Side-chain swaps in a minibinder against a HEPN AbiU2-like protein

The target is a HEPN AbiU2-like domain-containing protein from Paracoccaceae.

Target sequence: MNEVEFDALITELRNEADEAAWHIGFMKVAIGQNEMIADRLNGSYSGYAGLVARSAVKAAVILYCARAWDKARNSVSLRRAFDELPALDDLNARRSEQLATLGIEFDEATLAGRHANLLEEYGVAEASPEHHHIRLLRTEYFAHRVIESDDRKKLAKAGVDVDPATYDGLLRLAVTTVSLVGEFGYLWDRLSNPYPDRIAYAERCCSEFWRNVPVLRDVEEWKSL

Starting binder sequence: MTKKEKKEKIISKLTSMVKSGEITIDRAVQLFKLYLSVIMKAPYEEVMKLGKEFKKFLKEEMK

This is the structural model for those sequences.
């Protein structure tokens, strides 16, 4: 893959991660603050709207992870970014030339450290049970009315539980996934990884929303407005 | 030098290099983003915003 093609891959990975980070932050709040949300909003119009919104966000996160971990040779995926990432010596040479043009001293140790950390984190995530079960989570979520499916049976055979605790695993994978995109980007163009901060910001936004959304529980009272 | 003055100087330098044909528009935008990140320690969102604005500026200058 040439420089132009790899730059396009990183750009598309970032475009998808930019959007996913918001859904991940929303999902973290939906899971982590579920009791508060339920206590405040169950039986209200805002509670019903909240159920729809939380379901849609979970679907978006599942689909994002499925695309990001797609193994198809020509996909916009972490696998393709990993396979096509230039060697460290080439990354160093590229960065050295860029910084020399700007008159800036280059510290190769920083890039080498980030490169080693990325390869390790990618390897751990790629081998994880959460990654292995992405397509089963996708099938389970979209097969909402089916009591049993082939994917569900395969999960049971593998000892994977498809209950709410499985969504904690999905969330951990999703956070790692956008972080990996940010680290591939850092190696390529030296831009800081924005996704931890963006997720934290999204969490604050969503928590504020749930804590302050108006509550109307009486359907007859609503009709009189 | 203020951050505004540093930004204006690097914009002027890179614009001059584009106009002379020493570097392409895309290369100049890459270098601008790198300068913002390394020297000015600008946050990611600011780097991306200013990079897009600089690209638009260079396209107009080269018409």
């Amino acid at each position: 893959m040439n420089e132009v093609e790899f730059d396009a891959l990183i750009t598309e990975l970032r475009n998808e991660a930019d959007e996913a980070a918001w859904h991940i932050g929303f999902m973290k709040v939906a899971i982590g603050q579920n009791e508060m949300i339920a206590d405040r909003l169950n039986g209200s119009y805002s509670g019903y709207a909240g159920l729809v919104a939380r379901s849609a966000v979970k679907a978006a996160v599942i689909l994002y992870c499925a695309r990001a971990w797609d193994k198809a040779r020509n996909s916009v995926s972490l696998r393709r970014a990993f396979d096509e990432l230039p060697a460290l010596d080439d990354l160093n040479a590229r960065r050295s030339e860029q910084l020399a043009t700007l008159g800036i001293e280059f510290d190769e140790a920083t890039l080498a450290g980030r490169h080693a950390n990325l390869l390790e984190e990618y390897g751990v995530a790629e081998a994880s049970p959460e990654h292995h079960h992405i397509r089963l989570l996708r099938t389970e979520y979209f097969a909402h009315r089916v009591i049993e499916s082939d994917d569900r049976k395969k999960l049971a055979k593998a000892g994977v539980d498809v209950d709410p605790a499985t969504y904690d695993g999905l969330l951990r994978l999703a956070v790692t996934t956008v972080s990996l995109v940010g680290e591939f980007g850092y190696l390529w163009d030296r831009l800081s990884n924005p996704y931890p901060d963006r997720i934290a910001y999204a969490e604050r936004c969503c928590s504020e929303f749930w804590r302050n959304v108006p509550v109307l529980r009486d359907v007859e009272e609503w009709k009189s407005l | 030098m203020t951050k505004k003055e540093k930004k204006e100087k690097i914009i002027s330098k890179l614009t001059s290099m584009v106009k002379s044909g020493e570097i392409t528009i895309d290369r100049a935008v890459q270098l601008f983003k790198l300068y913002l990140s390394v020297i000015m320690k600008a946050p990611y969102e600011e780097v991306m915003k200013l990079g897009k604005e600089f690209k638009k500026f260079l396209k107009e200058e080269m018409k």

All structures and effects on binding here are computed predictions, not measurements.

Design 1. What does L31→F/Y35→M/V47→T/M48→Y do to the starting binder, the first parent? On binder helix 2, L31 rests against target Q98, T101 and L102, and Y35 against target L102. On helix 3, V47 meets target L191, which M48 only grazes.

Prediction: Binding is greatly reduced, and the parent stays. The variant has no reliable placement on the target, and the loss cannot be assigned to any one swap.

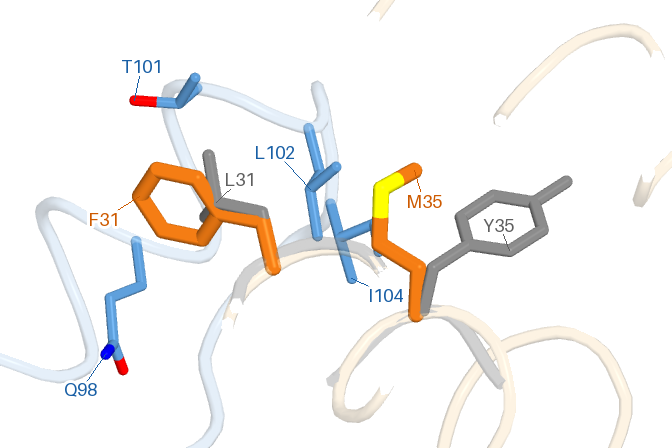
Y35→M and L31→F overlaid on the parent's pose near target Q98, T101, L102 and I104, with old side chains gray, new ones orange and target residues blue. Here and below, any dashes link polar atoms that lie close in one sampled model; the discussion ignores those that don't recur across predictions.

Design 2. Binder V47 sits against target L191. What happens with V47→W alone?

Prediction: Computed binding falls sharply, so valine is kept. No dependable pose emerges. Tryptophan is hydrophobic like valine but much larger, and probably cannot fit beside the target's leucine.

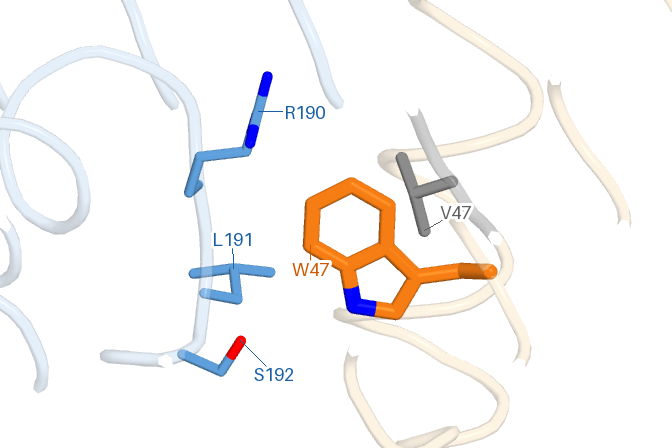
V47→W with target R190, L191 and S192.

Design 3. Binder P43, in the loop before helix 3, has no consistent target contact. How does P43→N fare?

Prediction: Modelled binding improves, and this becomes the parent. N43 only brushes target S192, but elsewhere binder R27 gains a salt bridge to target E3, Q30 a hydrogen bond to target Q98, and S37 packing against target R190. Replacing a rigid proline may let the neighboring helices settle more comfortably.

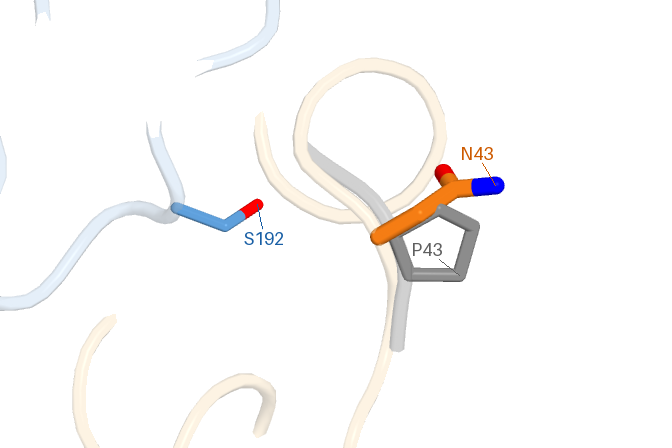
P43→N beside target S192.

Design 4. On binder helix 2, R27 forms a salt bridge with target E3, and I39 leans on target I104. What follows from R27→N/I39→G?

Prediction: There is a large reduction in predicted binding, and neither swap is kept. The binder's position becomes uncertain. Asparagine gives up the charge, while glycine removes a hydrophobic side chain and tends to loosen helices; either could be responsible.

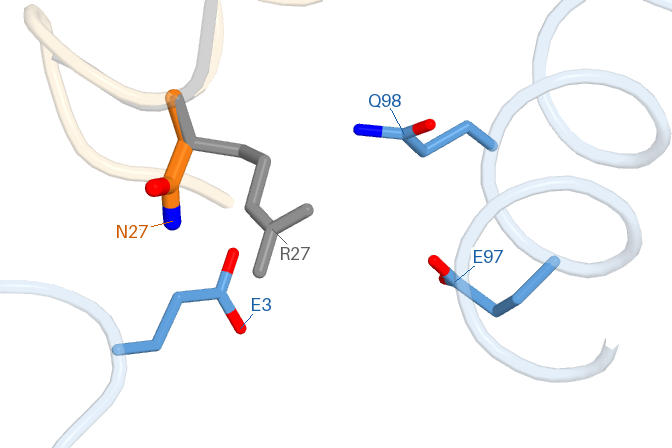
R27→N overlaid on the parent's pose, with target E3, E97 and Q98.

Design 5. Binder Y44, on helix 3, lies against target R14, L191 and P194 and hydrogen-bonds to target D18. What is the effect of Y44→I?

Prediction: Expected binding is much reduced, leaving the parent in place. No trustworthy complex results. Isoleucine has neither a flat ring nor a hydroxyl, which suggests that hydrophobicity alone is not enough here.

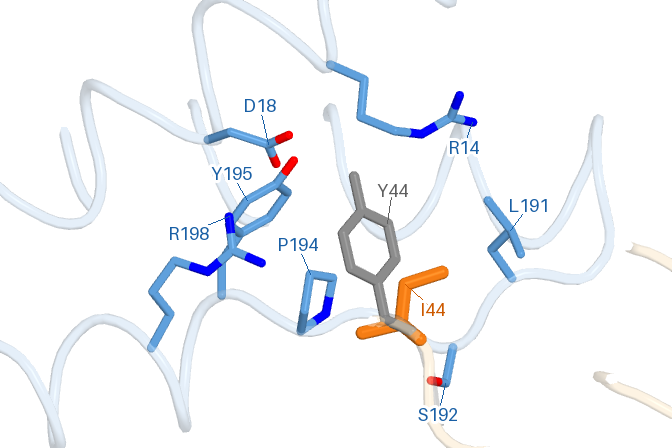
Y44→I overlaid on the parent's pose, with target R14, D18, L191, S192, P194, Y195 and R198.

Design 6. What about R27→V/Y44→N, which changes both the arginine paired with target E3 and the tyrosine contacting target R14, D18, L191 and P194?

Prediction: The pair greatly reduces computed binding and is dropped. The pose is again unreliable. Asparagine can form hydrogen bonds but probably cannot replace the ring's broad surface, though the lost arginine may contribute too.

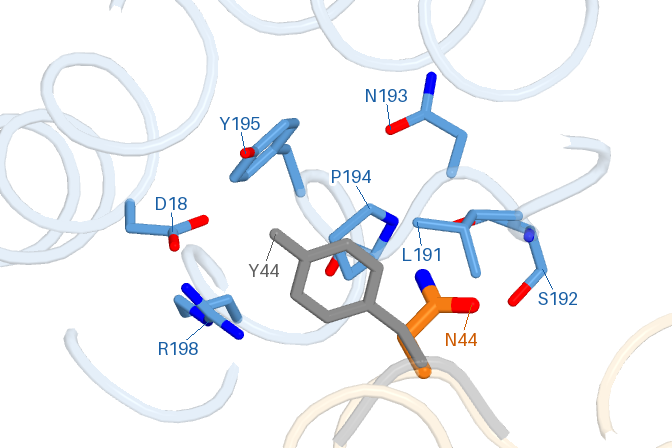
Y44→N overlaid on the parent's pose, with target D18, L191, S192, N193, P194, Y195 and R198.

Design 7. On binder helix 1, M17 touches target T101. What does M17→A do?

Prediction: Modelled binding is reduced, so methionine stays. A17 has no lasting contact with the target, presumably because a methyl group cannot reach the threonine.

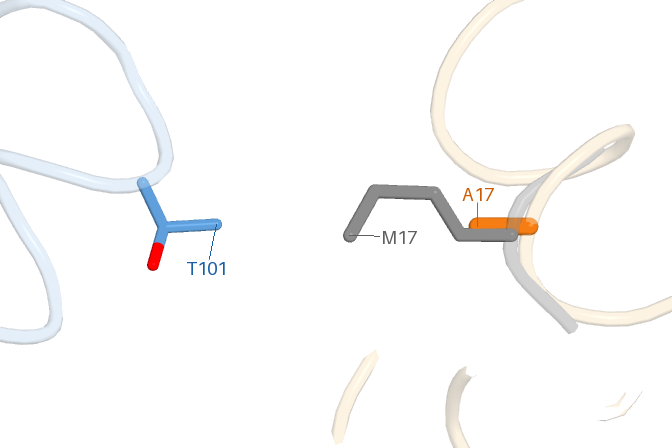
M17→A with target T101.

Design 8. Binder Q30, on helix 2, hydrogen-bonds to target Q98, while M48 skims target L191. How does Q30→R/M48→L compare with the parent?

Prediction: Expected binding is essentially unchanged, and the parent is retained. R30 forms a salt bridge with target E3 but lies near the like-charged target R94, and L48 still only skims target L191. Binder R27 loses its own bridge to target E3, while L31 gains packing against target T101. The gains and costs may simply cancel.

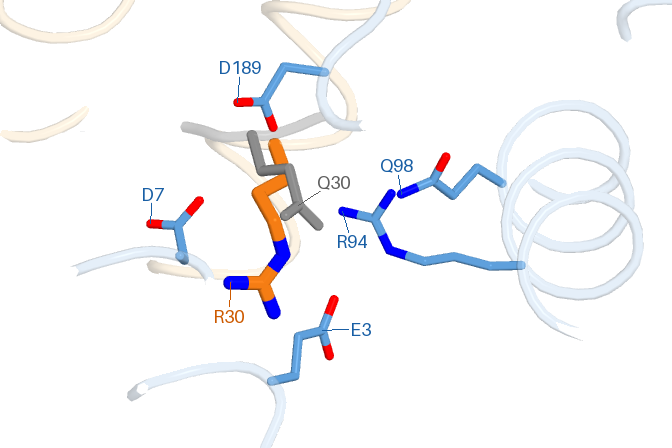
Q30→R with target E3, D7, R94, Q98 and D189.

Design 9. Binder S37, on helix 2, nestles against target R190 and hydrogen-bonds to its backbone. What comes of S37→H?

Prediction: Computed binding drops steeply, and serine remains. The variant cannot be placed with confidence. Reaching the target's backbone takes a close approach, which likely leaves room for a small hydroxyl but not an imidazole ring.

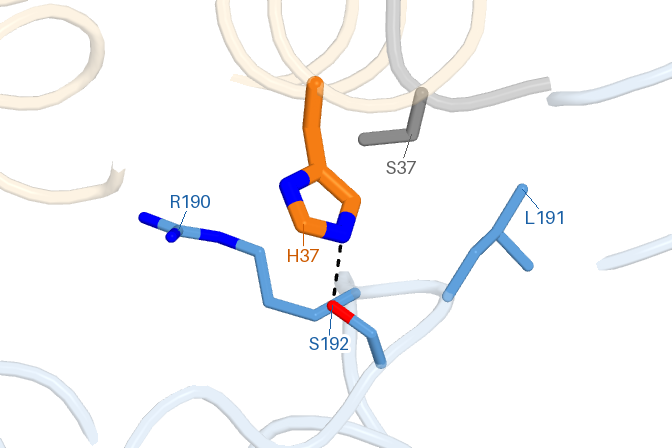
S37→H with target R190, L191 and S192.

Design 10. Binder Y44 contacts target R14, L191 and P194 and has a hydrogen bond to target D18. What if the swap is Y44→K?

Prediction: A large loss of predicted binding leaves the parent as it was. No convincing pose appears. Lysine could in principle pair with target D18, but it lacks the ring and would bring positive charge near target R14. Together with the isoleucine result, this points to a need for tyrosine's shape.

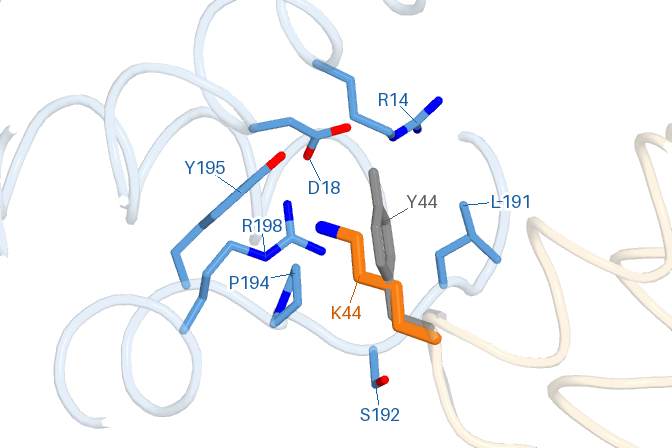
Y44→K overlaid on the parent's pose, with target R14, D18, L191, S192, P194, Y195 and R198.

Design 11. Binder K3, on helix 1, makes no regular target contact, and E45, on helix 3, forms a salt bridge with target R198. What does K3→E/E45→D bring?

Prediction: Modelled binding is improved, and both swaps carry forward. D45 keeps the salt bridge, and binder E3 stays off the interface. Binder L31 gains packing against target T101, while Q30, L34 and V38 lose contacts with target Q98, L99 and I104, respectively. These contacts do not explain the gain, and neither swap can be credited alone.

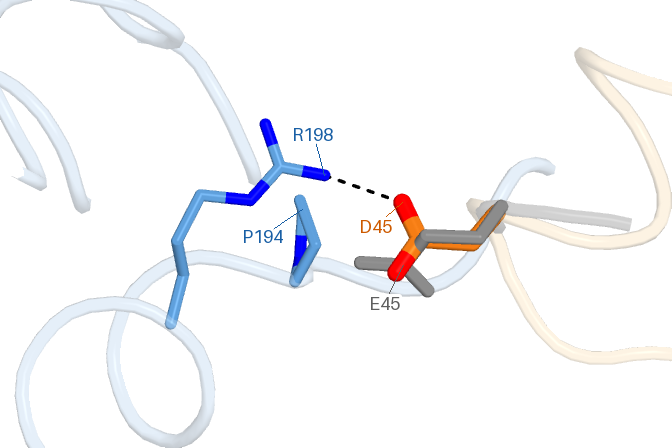
E45→D with target P194 and R198.

Design 12. Binder V47 still rests on target L191. How does V47→A turn out?

Prediction: The swap improves computed binding and joins the parent. A47 hardly reaches target L191, but binder K33 and M48 now press against that leucine, and S37 gains a hydrogen bond to target R190. A smaller side chain may let its neighbors draw closer, which fits the large loss with tryptophan.

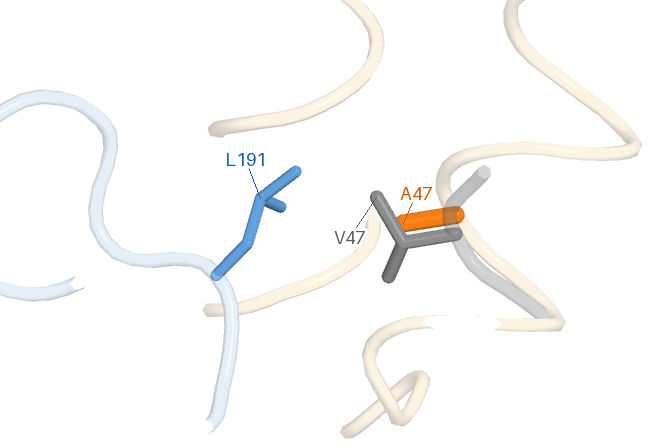
V47→A beside target L191.

Design 13. On binder helix 2, L31 contacts target Q98 and L102, and V38 contacts target I104 and F106. What is the result of L31→N/V38→I?

Prediction: Expected binding stays about level, so the swaps are not adopted. N31 lies against target Q98 and hydrogen-bonds to it, I38 meets target I104 and R190, and binder Q30 gains a hydrogen bond to target R94. New polar contacts may offset the lost packing against target L102.

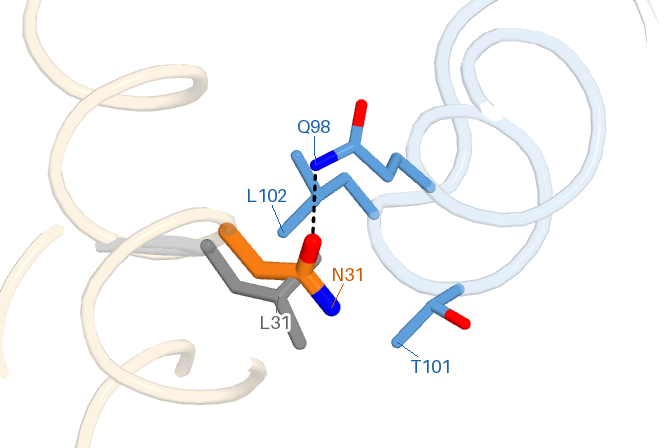
L31→N with target Q98, T101 and L102.

Design 14. Binder L34, on helix 2, sits among target R95, Q98, L102 and R190. Binder Y44 rests on target R14, L191 and P194, with a backbone hydrogen bond to target S192. What happens with L34→E/Y44→V?

Prediction: Modelled binding is far lower, and the parent stands. There is no reliable pose to inspect. Burying glutamate's charge could be costly despite the nearby arginines, but other swaps of Y44 cause large predicted losses alone, so the glutamate's share is unknown.

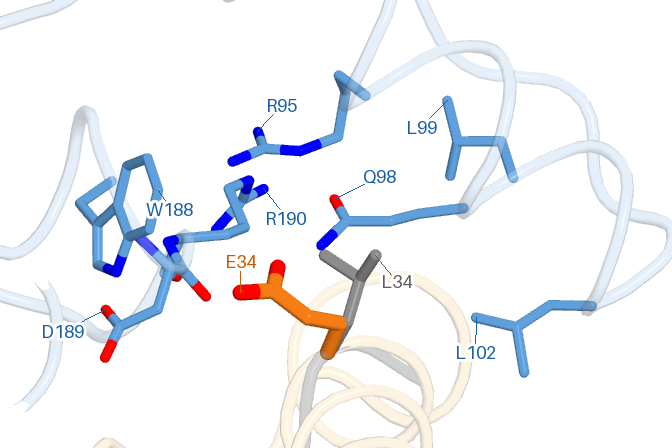
L34→E overlaid on the parent's pose, with target R95, Q98, L99, L102, W188, D189 and R190.

Design 15. Binder M17 touches target T101, and L34 contacts target R95, Q98, L102 and R190. How does M17→Q/L34→I perform?

Prediction: Computed binding is strongly reduced, and both swaps are discarded. Q17 makes no stable contact, and I34 keeps target Q98, L102 and R190 but loses R95. Binder R27 parts from target E3 and the like-charged R94, and M48 no longer packs against target L191. Isoleucine branches nearer the backbone and may fit less well, but replacing M17 was unfavorable before, so both swaps may matter.

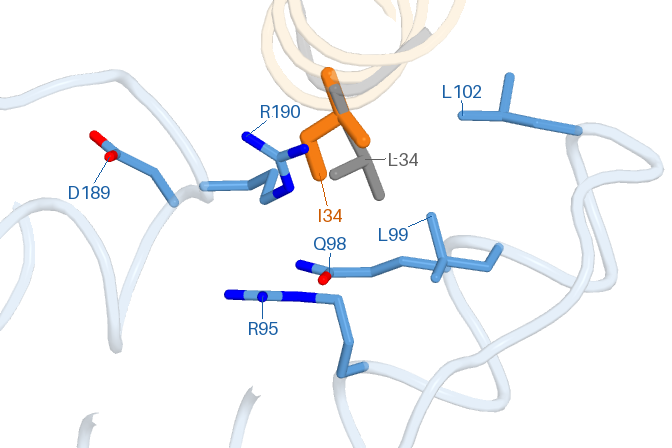
L34→I with target R95, Q98, L99, L102, D189 and R190.

Design 16. Binder K7 on helix 1 and M40 on helix 2 have no persistent target contacts. Binder Q30 now only grazes target E3, D7 and R94, and I39 lies against target I104. What does K7→R/Q30→N/I39→A/M40→E do?

Prediction: Expected binding improves, and all four swaps are kept. N30 hydrogen-bonds to target D7, A39 just brushes target I104, and binder R7 and E40 remain off the interface. Binder R27 loses its bridge to target E3 but also moves clear of the positive target R94. The new hydrogen bond and eased repulsion may help, though no swap is isolated.

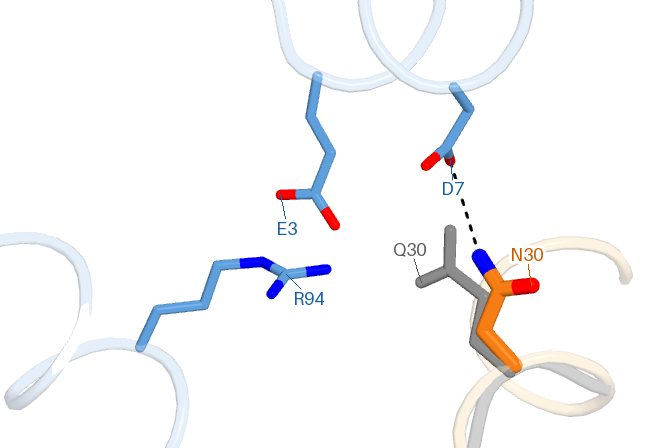
Q30→N with target E3, D7 and R94.

Design 16 is the best overall, with a confidently modelled interface and predicted binding greatly improved over the start. It carries K3→E/K7→R/Q30→N/I39→A/M40→E/P43→N/E45→D/V47→A.

Final binder sequence: MTEKEKREKIISKLTSMVKSGEITIDRAVNLFKLYLSVAEKANYDEAMKLGKEFKKFLKEEMK

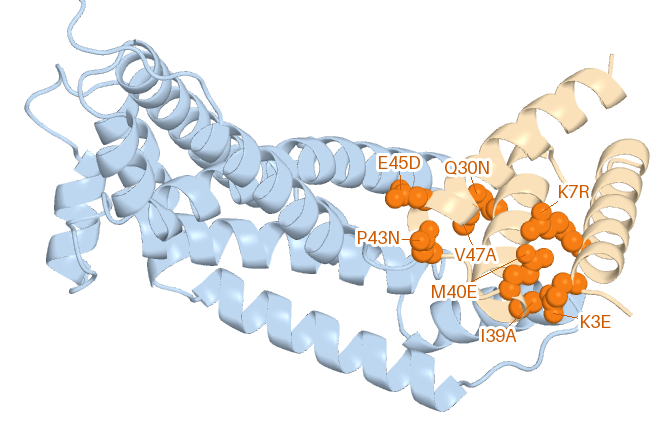
The final complex, with the target pale blue, the binder pale orange and side chains that differ from the start shown as orange spheres.

The predictions favor a largely hydrophobic binder face along the target stretch from R95 to I104. Helix 2 supplies L31, L34, Y35 and V38, with leucine the safest choice at 34, although asparagine at 31 and isoleucine at 38 are tolerated together. Helix 1 adds I10 against target L102 and a long side chain, M17, reaching target T101. Around target R190 to P194, the predictions favor a small hydroxyl at binder position 37, tyrosine at 44 and a small residue at 47, with K33 and M48 against target L191 and asparagine in place of proline at 43.

Polar partners complete the modelled interface: binder K13 with the backbone of target T101, R27 with target E97, N30 with target D7, and an acid at 45 with target R198. The predictions argue against bulky rings at binder positions 37 and 47, replacing Y44, and trimming M17 to alanine. Swaps at R27 or L34 and glycine at 39 also look risky, though they appear only in combinations.